Q: A leucine sits in one of the target's loops, right beside an arginine. What protein is this, and what faces it?

A: The target is a uracil-DNA glycosylase-like domain-containing protein from Bradyrhizobium, faced by a 67-residue helical minibinder. Every structure and binding outcome here is computed, and none is measured.

Q: The target's sequence is: MTPTPIKHKFRNHEINPATRCLIIGTFNPDTPKNTADFFYGTGRNDLWSLLPAAFGVEGHLKGKNRNPERLRFTRERGIDFVDIISEVMVDTDRAHHRKDSYIGGRVSVWRDVTGLMDELPNLERACFTRKTFNDVPGIEDHVRKIASYCDGNNARNRRIVFRCLVSPSRLAPGKDKQKEWSAFLMRAR

The starting binder, our first reference, is: SPLTEEEQFPVNERVFSAYEDQLEAARDAGDDEAARAILQQIKQFVKDNGSLEEKIHEIDNALRALQ

A model of the two together, with the target as the first chain:
Amino acid sequence: MTPTPIKHKFRNHEINPATRCLIIGTFNPDTPKNTADFFYGTGRNDLWSLLPAAFGVEGHLKGKNRNPERLRFTRERGIDFVDIISEVMVDTDRAHHRKDSYIGGRVSVWRDVTGLMDELPNLERACFTRKTFNDVPGIEDHVRKIASYCDGNNARNRRIVFRCLVSPSRLAPGKDKQKEWSAFLMRAR
Amino acid sequence: SPLTEEEQFPVNERVFSAYEDQLEAARDAGDDEAARAILQQIKQFVKDNGSLEEKIHEIDNALRALQ
Repeated sequence: MTPTPIKHKFRNHEINPATRCLIIGTFNPDTPKNTADFFYGTGRNDLWSLLPAAFGVEGHLKGKNRNPERLRFTRERGIDFVDIISEVMVDTDRAHHRKDSYIGGRVSVWRDVTGLMDELPNLERACFTRKTFNDVPGIEDHVRKIASYCDGNNARNRRIVFRCLVSPSRLAPGKDKQKEWSAFLMRAR
Repeated sequence: SPLTEEEQFPVNERVFSAYEDQLEAARDAGDDEAARAILQQIKQFVKDNGSLEEKIHEIDNALRALQ
């Protein structure tokens, strides 16, 4: 039995070329149990509360059928999303004991994020949506590559503000979460 | 008789969401002891039910933040 590929749920999302702020997450598996309708689009995630609050907009963009509002909000503010993983391989030969998550899989395709950044001439800021790297083999090296690119190690010597931020997950501790996200999102300019 | 995995998934989702609500309330109250206890319960629930195992890493990080 061969391993089964699980692709990114939002693999057909086209990044706005005018993007000034790129939010880089980990992965969104294209499986029936992933009910997200967009990046960070589940009730387990606070991103769609953190973003409006960072810009002084009352309310939130959480919940179903909010994608037109999310897209308008982010396009007006030069914000877009990508994940650092494009595909994992899950061994289904032992399916009876395997959980219905992708956690037992291995990354088979990493997203070429620095190549994407080459195509975003207005990019000023990028973040990775967590500060820890011990759960996915190889992820720290890929995040370091992005950080190095942002520090001017690219063909055009571009400097992009890069931060690893506290996770927007509801599980992540929250007292400084809004402050950290707001500071990153609302840098002077 | 026990539920199938397909039947159990929506139940586990509701239980997990209830834990998340409790955690939020404990954090809003500044009650670190309650927050730690809830995180430990979520971790045990995930282990016992084999659902949402990708959350273990996040739970452990949140527990470390309370030390």

The binder's Phe16, in helix 1, lies against target Arg44 and that leucine, Leu171. Does binding survive aspartate in place of Phe16?

A: No, predicted binding weakens sharply, and no reliable pose emerges. A small, charged group probably cannot replace the ring's nonpolar cover.

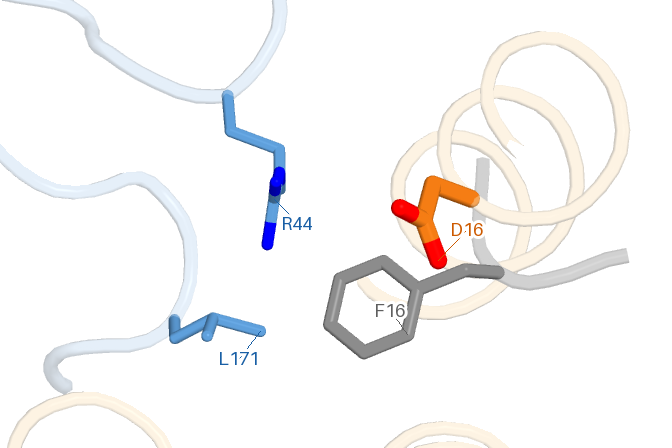
Aspartate in place of Phe16, with the old side chain gray, the new one orange, and target Arg44 and Leu171 blue. Each close-up shows one of several predicted models, with close polar atoms joined by dashes; the text counts only contacts that most of the models share.

Q: Arg27, also in helix 1, hydrogen-bonds to the target's backbone at Arg170, Leu171 and Ala172, and touches Pro173. Does leucine in place of Arg27 strengthen the hold?

A: No, modelled binding gets much weaker, with no trustworthy pose. Leucine's side chain cannot donate hydrogen bonds, which likely matters here.

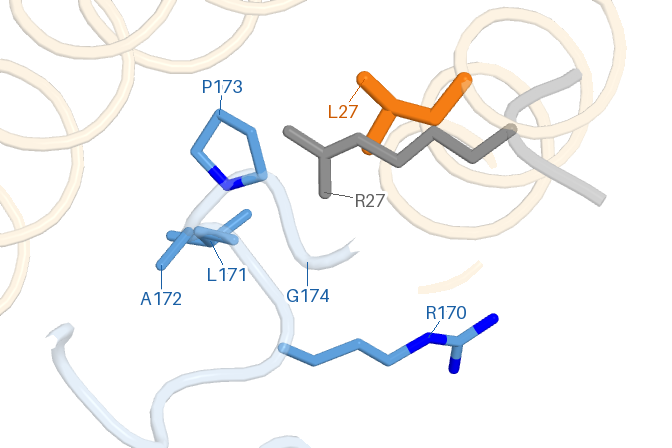
Leucine in place of Arg27, with target Arg170 through Gly174.

Q: Does glutamine in place of Arg27 make the binder less effective?

A: Yes, it is predicted to be less effective, and its placement is uncertain. Glutamine can donate hydrogen bonds, but presumably lacks arginine's reach and charge.

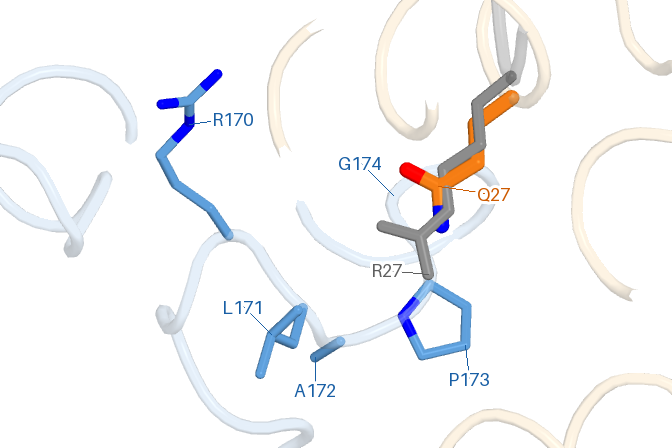
Glutamine in place of Arg27, with target Arg170 through Gly174.

Q: Glu5, early in helix 1, has no lasting target contact. Would asparagine in place of Glu5 be a gain or a loss?

A: A predicted loss, without a dependable pose. The contacts offer no explanation.

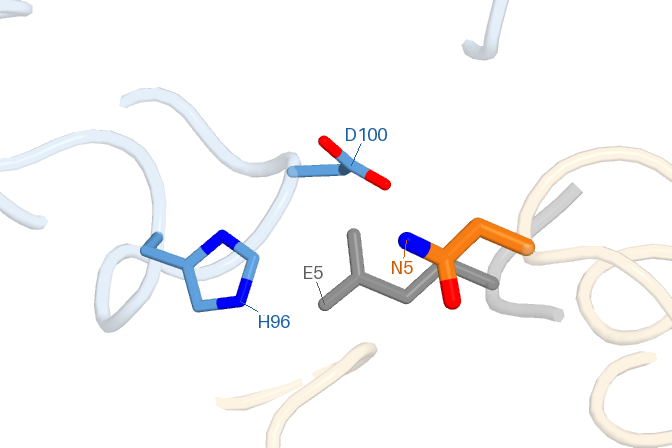
Asparagine in place of Glu5, laid onto the reference pose, with target His96 and Asp100.

Q: Glu20, in helix 1, meets target Arg170 through packing, a salt bridge and a backbone hydrogen bond. Does binding survive leucine in place of Glu20?

A: Yes, and it is predicted to improve, making this the reference. Leu20 nestles against target Arg44, Arg170 and Leu171. Binder Ile42 and Ile59 now reach Leu171, though Leu23 leaves it and Asn61 loses its hydrogen bond to target Thr132. The wider nonpolar contact apparently outweighs the salt bridge.

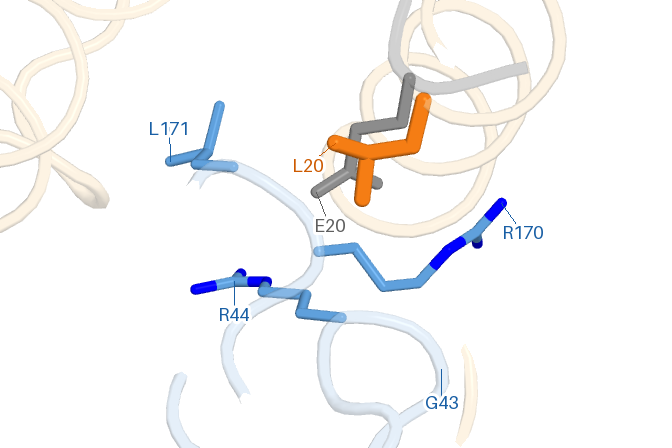
Leucine in place of Glu20, with target Arg44, Arg170 and Leu171.

Q: Glu53, in helix 3, now has a salt bridge to target Arg98 and a hydrogen bond to Ser101. Does aspartate in place of Glu53 strengthen the hold?

A: No, computed binding stays roughly level, and the reference stands. Asp53 only grazes Ser101, suggesting those polar links add little.

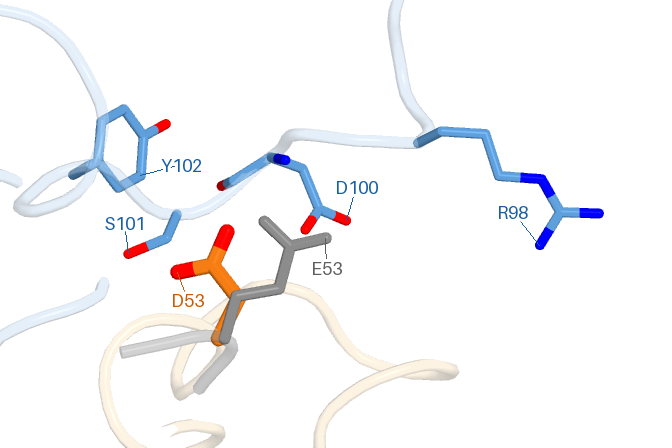
Aspartate in place of Glu53, with target Arg98 and Ser101.

Q: Ile42, in helix 2, touches target Leu171. Does phenylalanine in place of Ile42 make the binder less effective?

A: Yes, less effective in the prediction. Phe42 still meets Leu171, but binder Phe16 no longer does, so the added bulk may crowd out a useful neighbor.

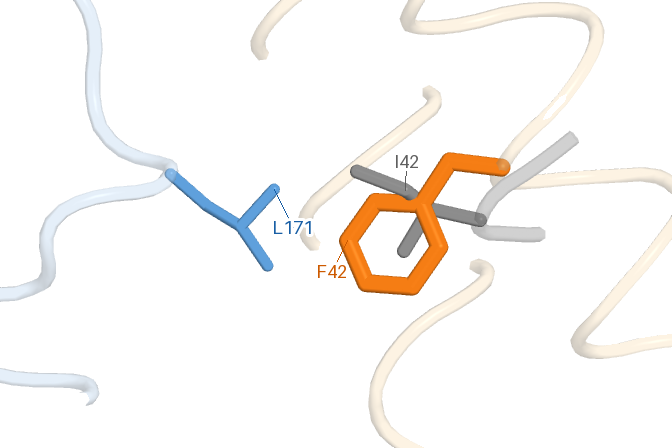
Phenylalanine in place of Ile42, with target Leu171.

Q: In this reference, Arg27 bonds to the backbone of target Arg170 and Leu171 and touches Pro173. Would tryptophan in place of Arg27 be a gain or a loss?

A: A large predicted loss. Trp27 rests on target Ala172 and Pro173, and binder Lys55 meets target Arg44, but the backbone bonds vanish. Packing seems a poor substitute for them.

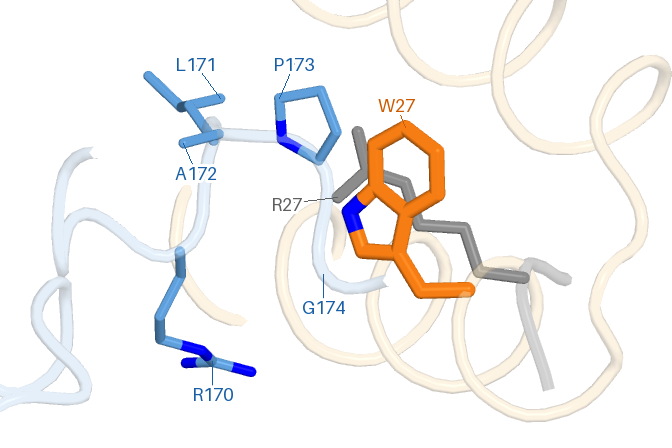
Tryptophan in place of Arg27, with target Arg170 through Gly174.

Q: Leu52, in the loop before helix 3, just brushes target Arg44. Does binding survive phenylalanine in place of Leu52?

A: Yes, modelled binding improves, and this becomes the reference. Phe52 settles against Arg44, plausibly because a flat ring suits arginine's flat, charged tip. Binder Glu13 gains a hydrogen bond to target Thr35, binder Leu23 regains Leu171, and binder Lys55 no longer sits close to Arg44's like charge.

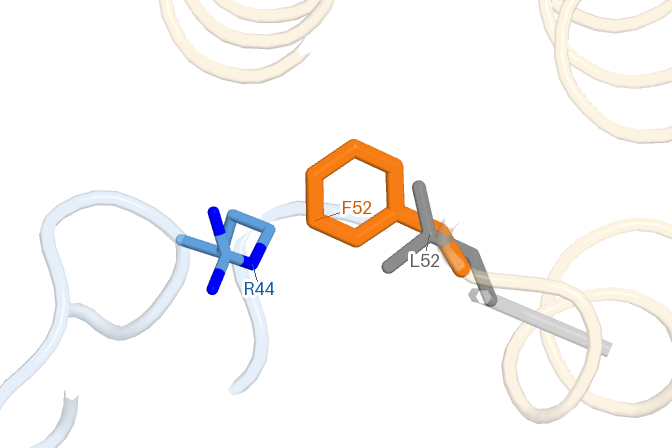
Phenylalanine in place of Leu52, with target Arg44.

Q: Phe9, in helix 1, leans on target Lys33. Does histidine in place of Phe9 strengthen the hold?

A: No, predicted binding gets weaker. His9 keeps that contact and adds a hydrogen bond to Lys33's backbone, but the Glu13, Leu23 and Lys55 changes from the previous round all reverse. A less polar ring may seat the helix better.

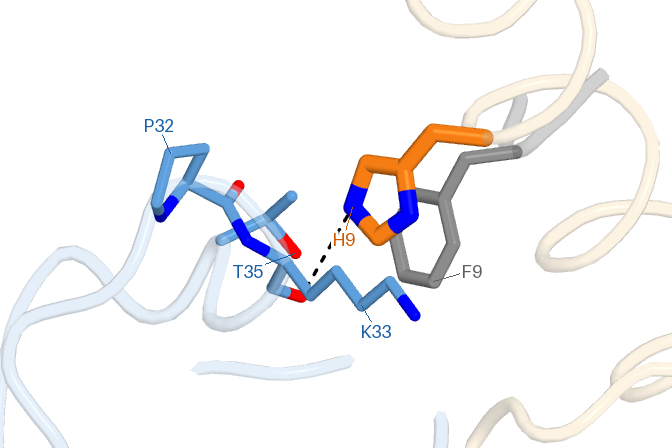
Histidine in place of Phe9, with target Pro32, Lys33 and Thr35.

Q: Glu58, in helix 3, hydrogen-bonds to target Ser169 and touches Leu171. Does glutamine in place of Glu58 make the binder less effective?

A: Yes, far less effective by prediction. Gln58 keeps both contacts, although binder Leu23 loses Leu171 and Lys55 nears target Arg44. The contacts hardly explain so large a drop; the missing negative charge may matter on this arginine-rich surface.

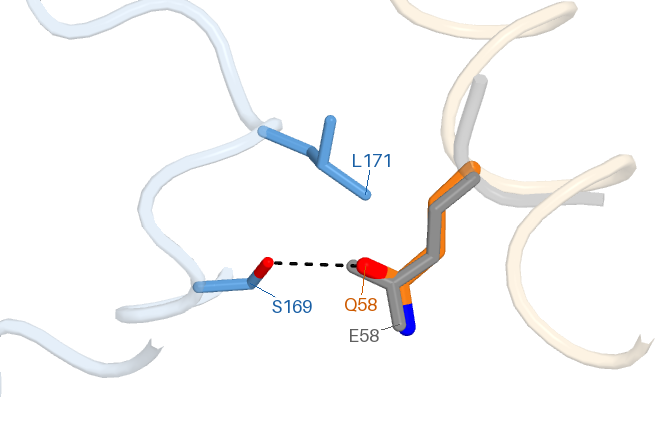
Glutamine in place of Glu58, with target Ser169 and Leu171.

Q: Ser17, within helix 1, skims target Arg170. Would proline in place of Ser17 be a gain or a loss?

A: A large computed loss. Pro17 still skims Arg170, but binder Leu23 loses Leu171 and Glu24 approaches the like-charged target Asp46. Proline lacks the backbone hydrogen a helix needs, so it probably distorts this one.

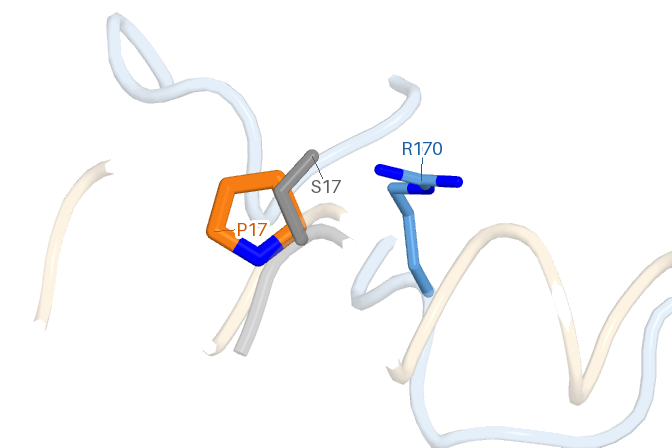
Proline in place of Ser17, with target Arg170.

Q: Phe16 still spans target Arg44 and Leu171. Does binding survive leucine in place of Phe16?

A: No, it is expected to weaken. Leu16 keeps Arg44 but misses Leu171, while helix 3 contacts shift around target Ser101 to Ile103. Spanning both residues seems to take size as well as nonpolar character.

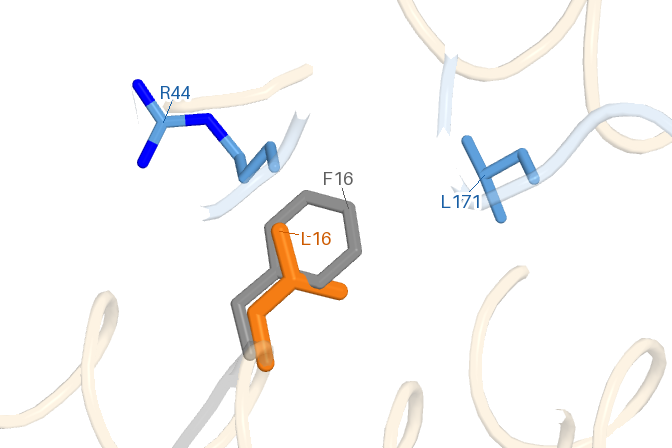
Leucine in place of Phe16, with target Arg44 and Leu171.

Q: Glu54, in helix 3, lies against target Tyr102 and Ile103. Does glutamine in place of Glu54 strengthen the hold?

A: No, modelled binding gets weaker. Gln54 keeps only Tyr102, binder Glu53 and Leu23 also lose packing, and Lys55 nears target Arg44. Perhaps the acid helps offset its neighbor Lys55's charge.

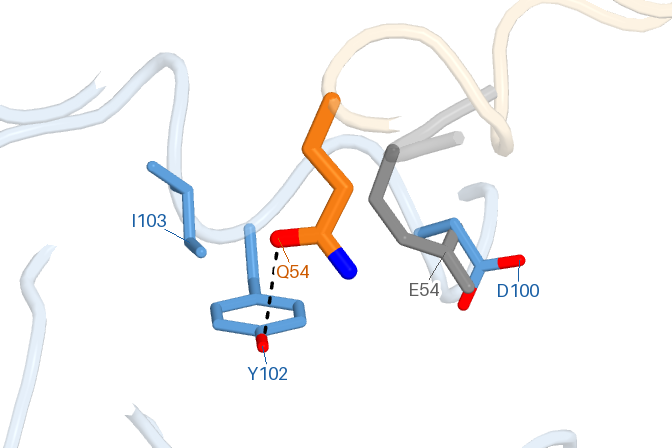
Glutamine in place of Glu54, with target Tyr102 and Ile103.

Q: Leu20 touches target Arg44, Arg170 and Leu171. Does valine in place of Leu20 make the binder less effective?

A: Yes, much less effective in the prediction. Val20 reaches only Arg170, and binder Glu24 nears target Asp46. Valine is likely too short, and it suits helices less well.

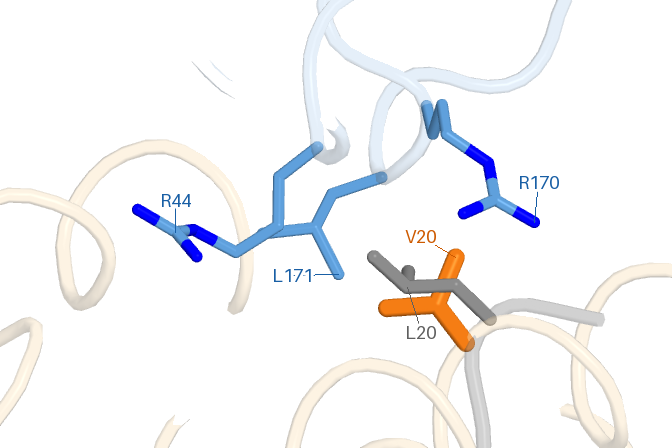
Valine in place of Leu20, with target Arg44, Arg170 and Leu171.

Q: Would arginine in place of Leu20 be a gain or a loss?

A: A large predicted loss, with no convincing pose. A positive charge between two target arginines would probably be repelled.

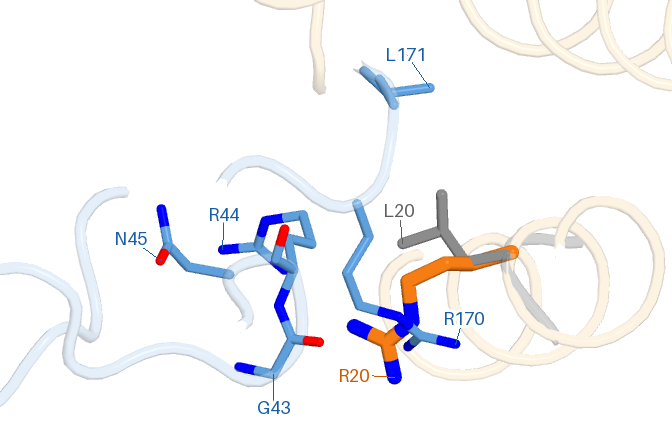
Arginine in place of Leu20, laid onto the reference pose, with target Arg44, Arg170 and Leu171.

Q: Asn61, in helix 3, lightly touches target Thr132 and Asn134. Does binding survive serine in place of Asn61?

A: No, computed binding weakens. Ser61 makes no lasting contact, and binder Lys55 again nears target Arg44. The shorter side chain presumably cannot reach that polar patch.

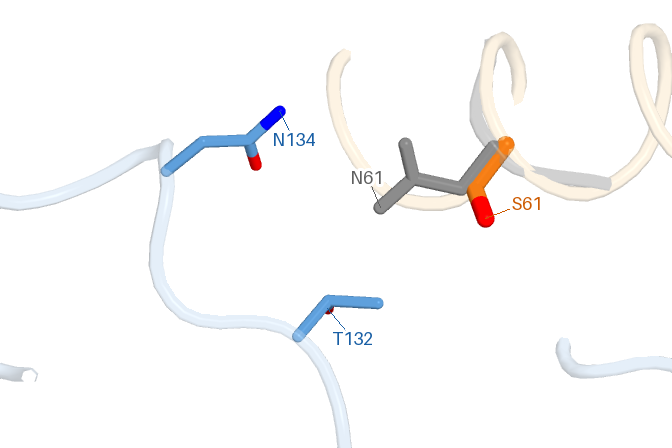
Serine in place of Asn61, with target Thr132 and Asn134.

Q: Ser51, in the loop beside Phe52, has no persistent target contact. Does aspartate in place of Ser51 strengthen the hold?

A: Yes, it strengthens predicted binding and becomes the reference. Asp51 forms a salt bridge with target Lys33, which likely more than repays binder Glu53's lost contact with target Ile103.

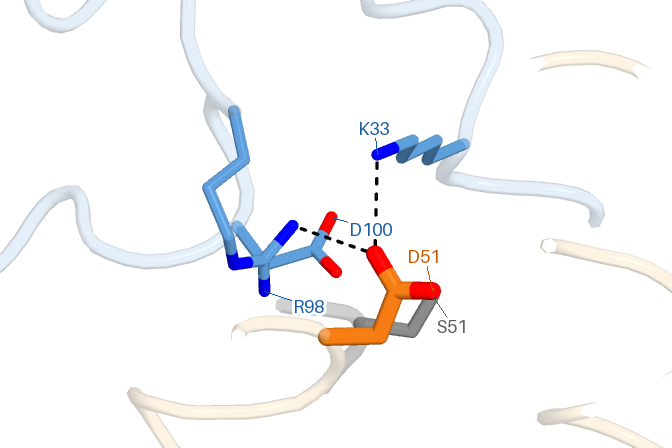
Aspartate in place of Ser51, with target Lys33, Arg98 and Asp100.

Q: Which design is best overall?

A: The one carrying Leu20, Asp51 and Phe52, predicted to bind far better than the start, with a confidently modelled interface. Its sequence is: SPLTEEEQFPVNERVFSAYLDQLEAARDAGDDEAARAILQQIKQFVKDNGDFEEKIHEIDNALRALQ

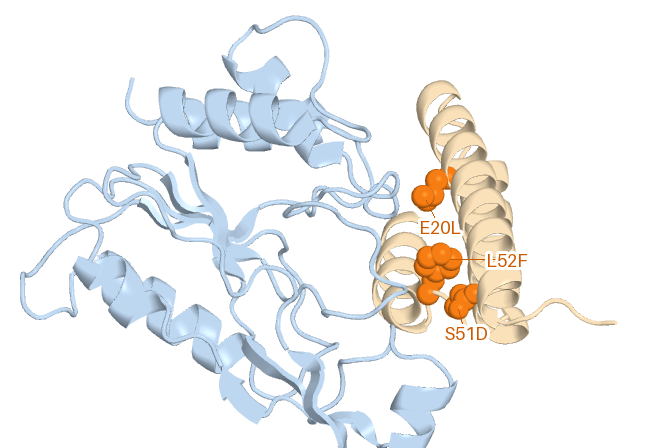
The final complex, target pale blue and binder pale orange, with side chains that differ from the start as orange spheres.

Q: What does this target want from a binder?

A: The predictions favor nonpolar cover over target Leu171 and Arg44, supplied by aromatic rings at binder positions 16 and 52 and leucine at 20, with Leu23 and Ile59 alongside. They favor arginine at 27 to hydrogen-bond the target's loop backbone, phenylalanine at 9 against target Lys33, and asparagine at 61 for target Thr132 and Asn134.

Acids complete the modelled interface: binder Asp51 pairs with target Lys33, Glu13 with Arg44, and Asp21 and Glu24 with Arg170, though those last three were never swapped. Glutamate is preferred to glutamine at binder positions 54 and 58, while 53 accepts either acid.

The predictions disfavor smaller side chains at binder positions 16, 20 and 61, charge at 16 or 20, replacing Arg27, extra bulk at 42, and proline in the middle of helix 1.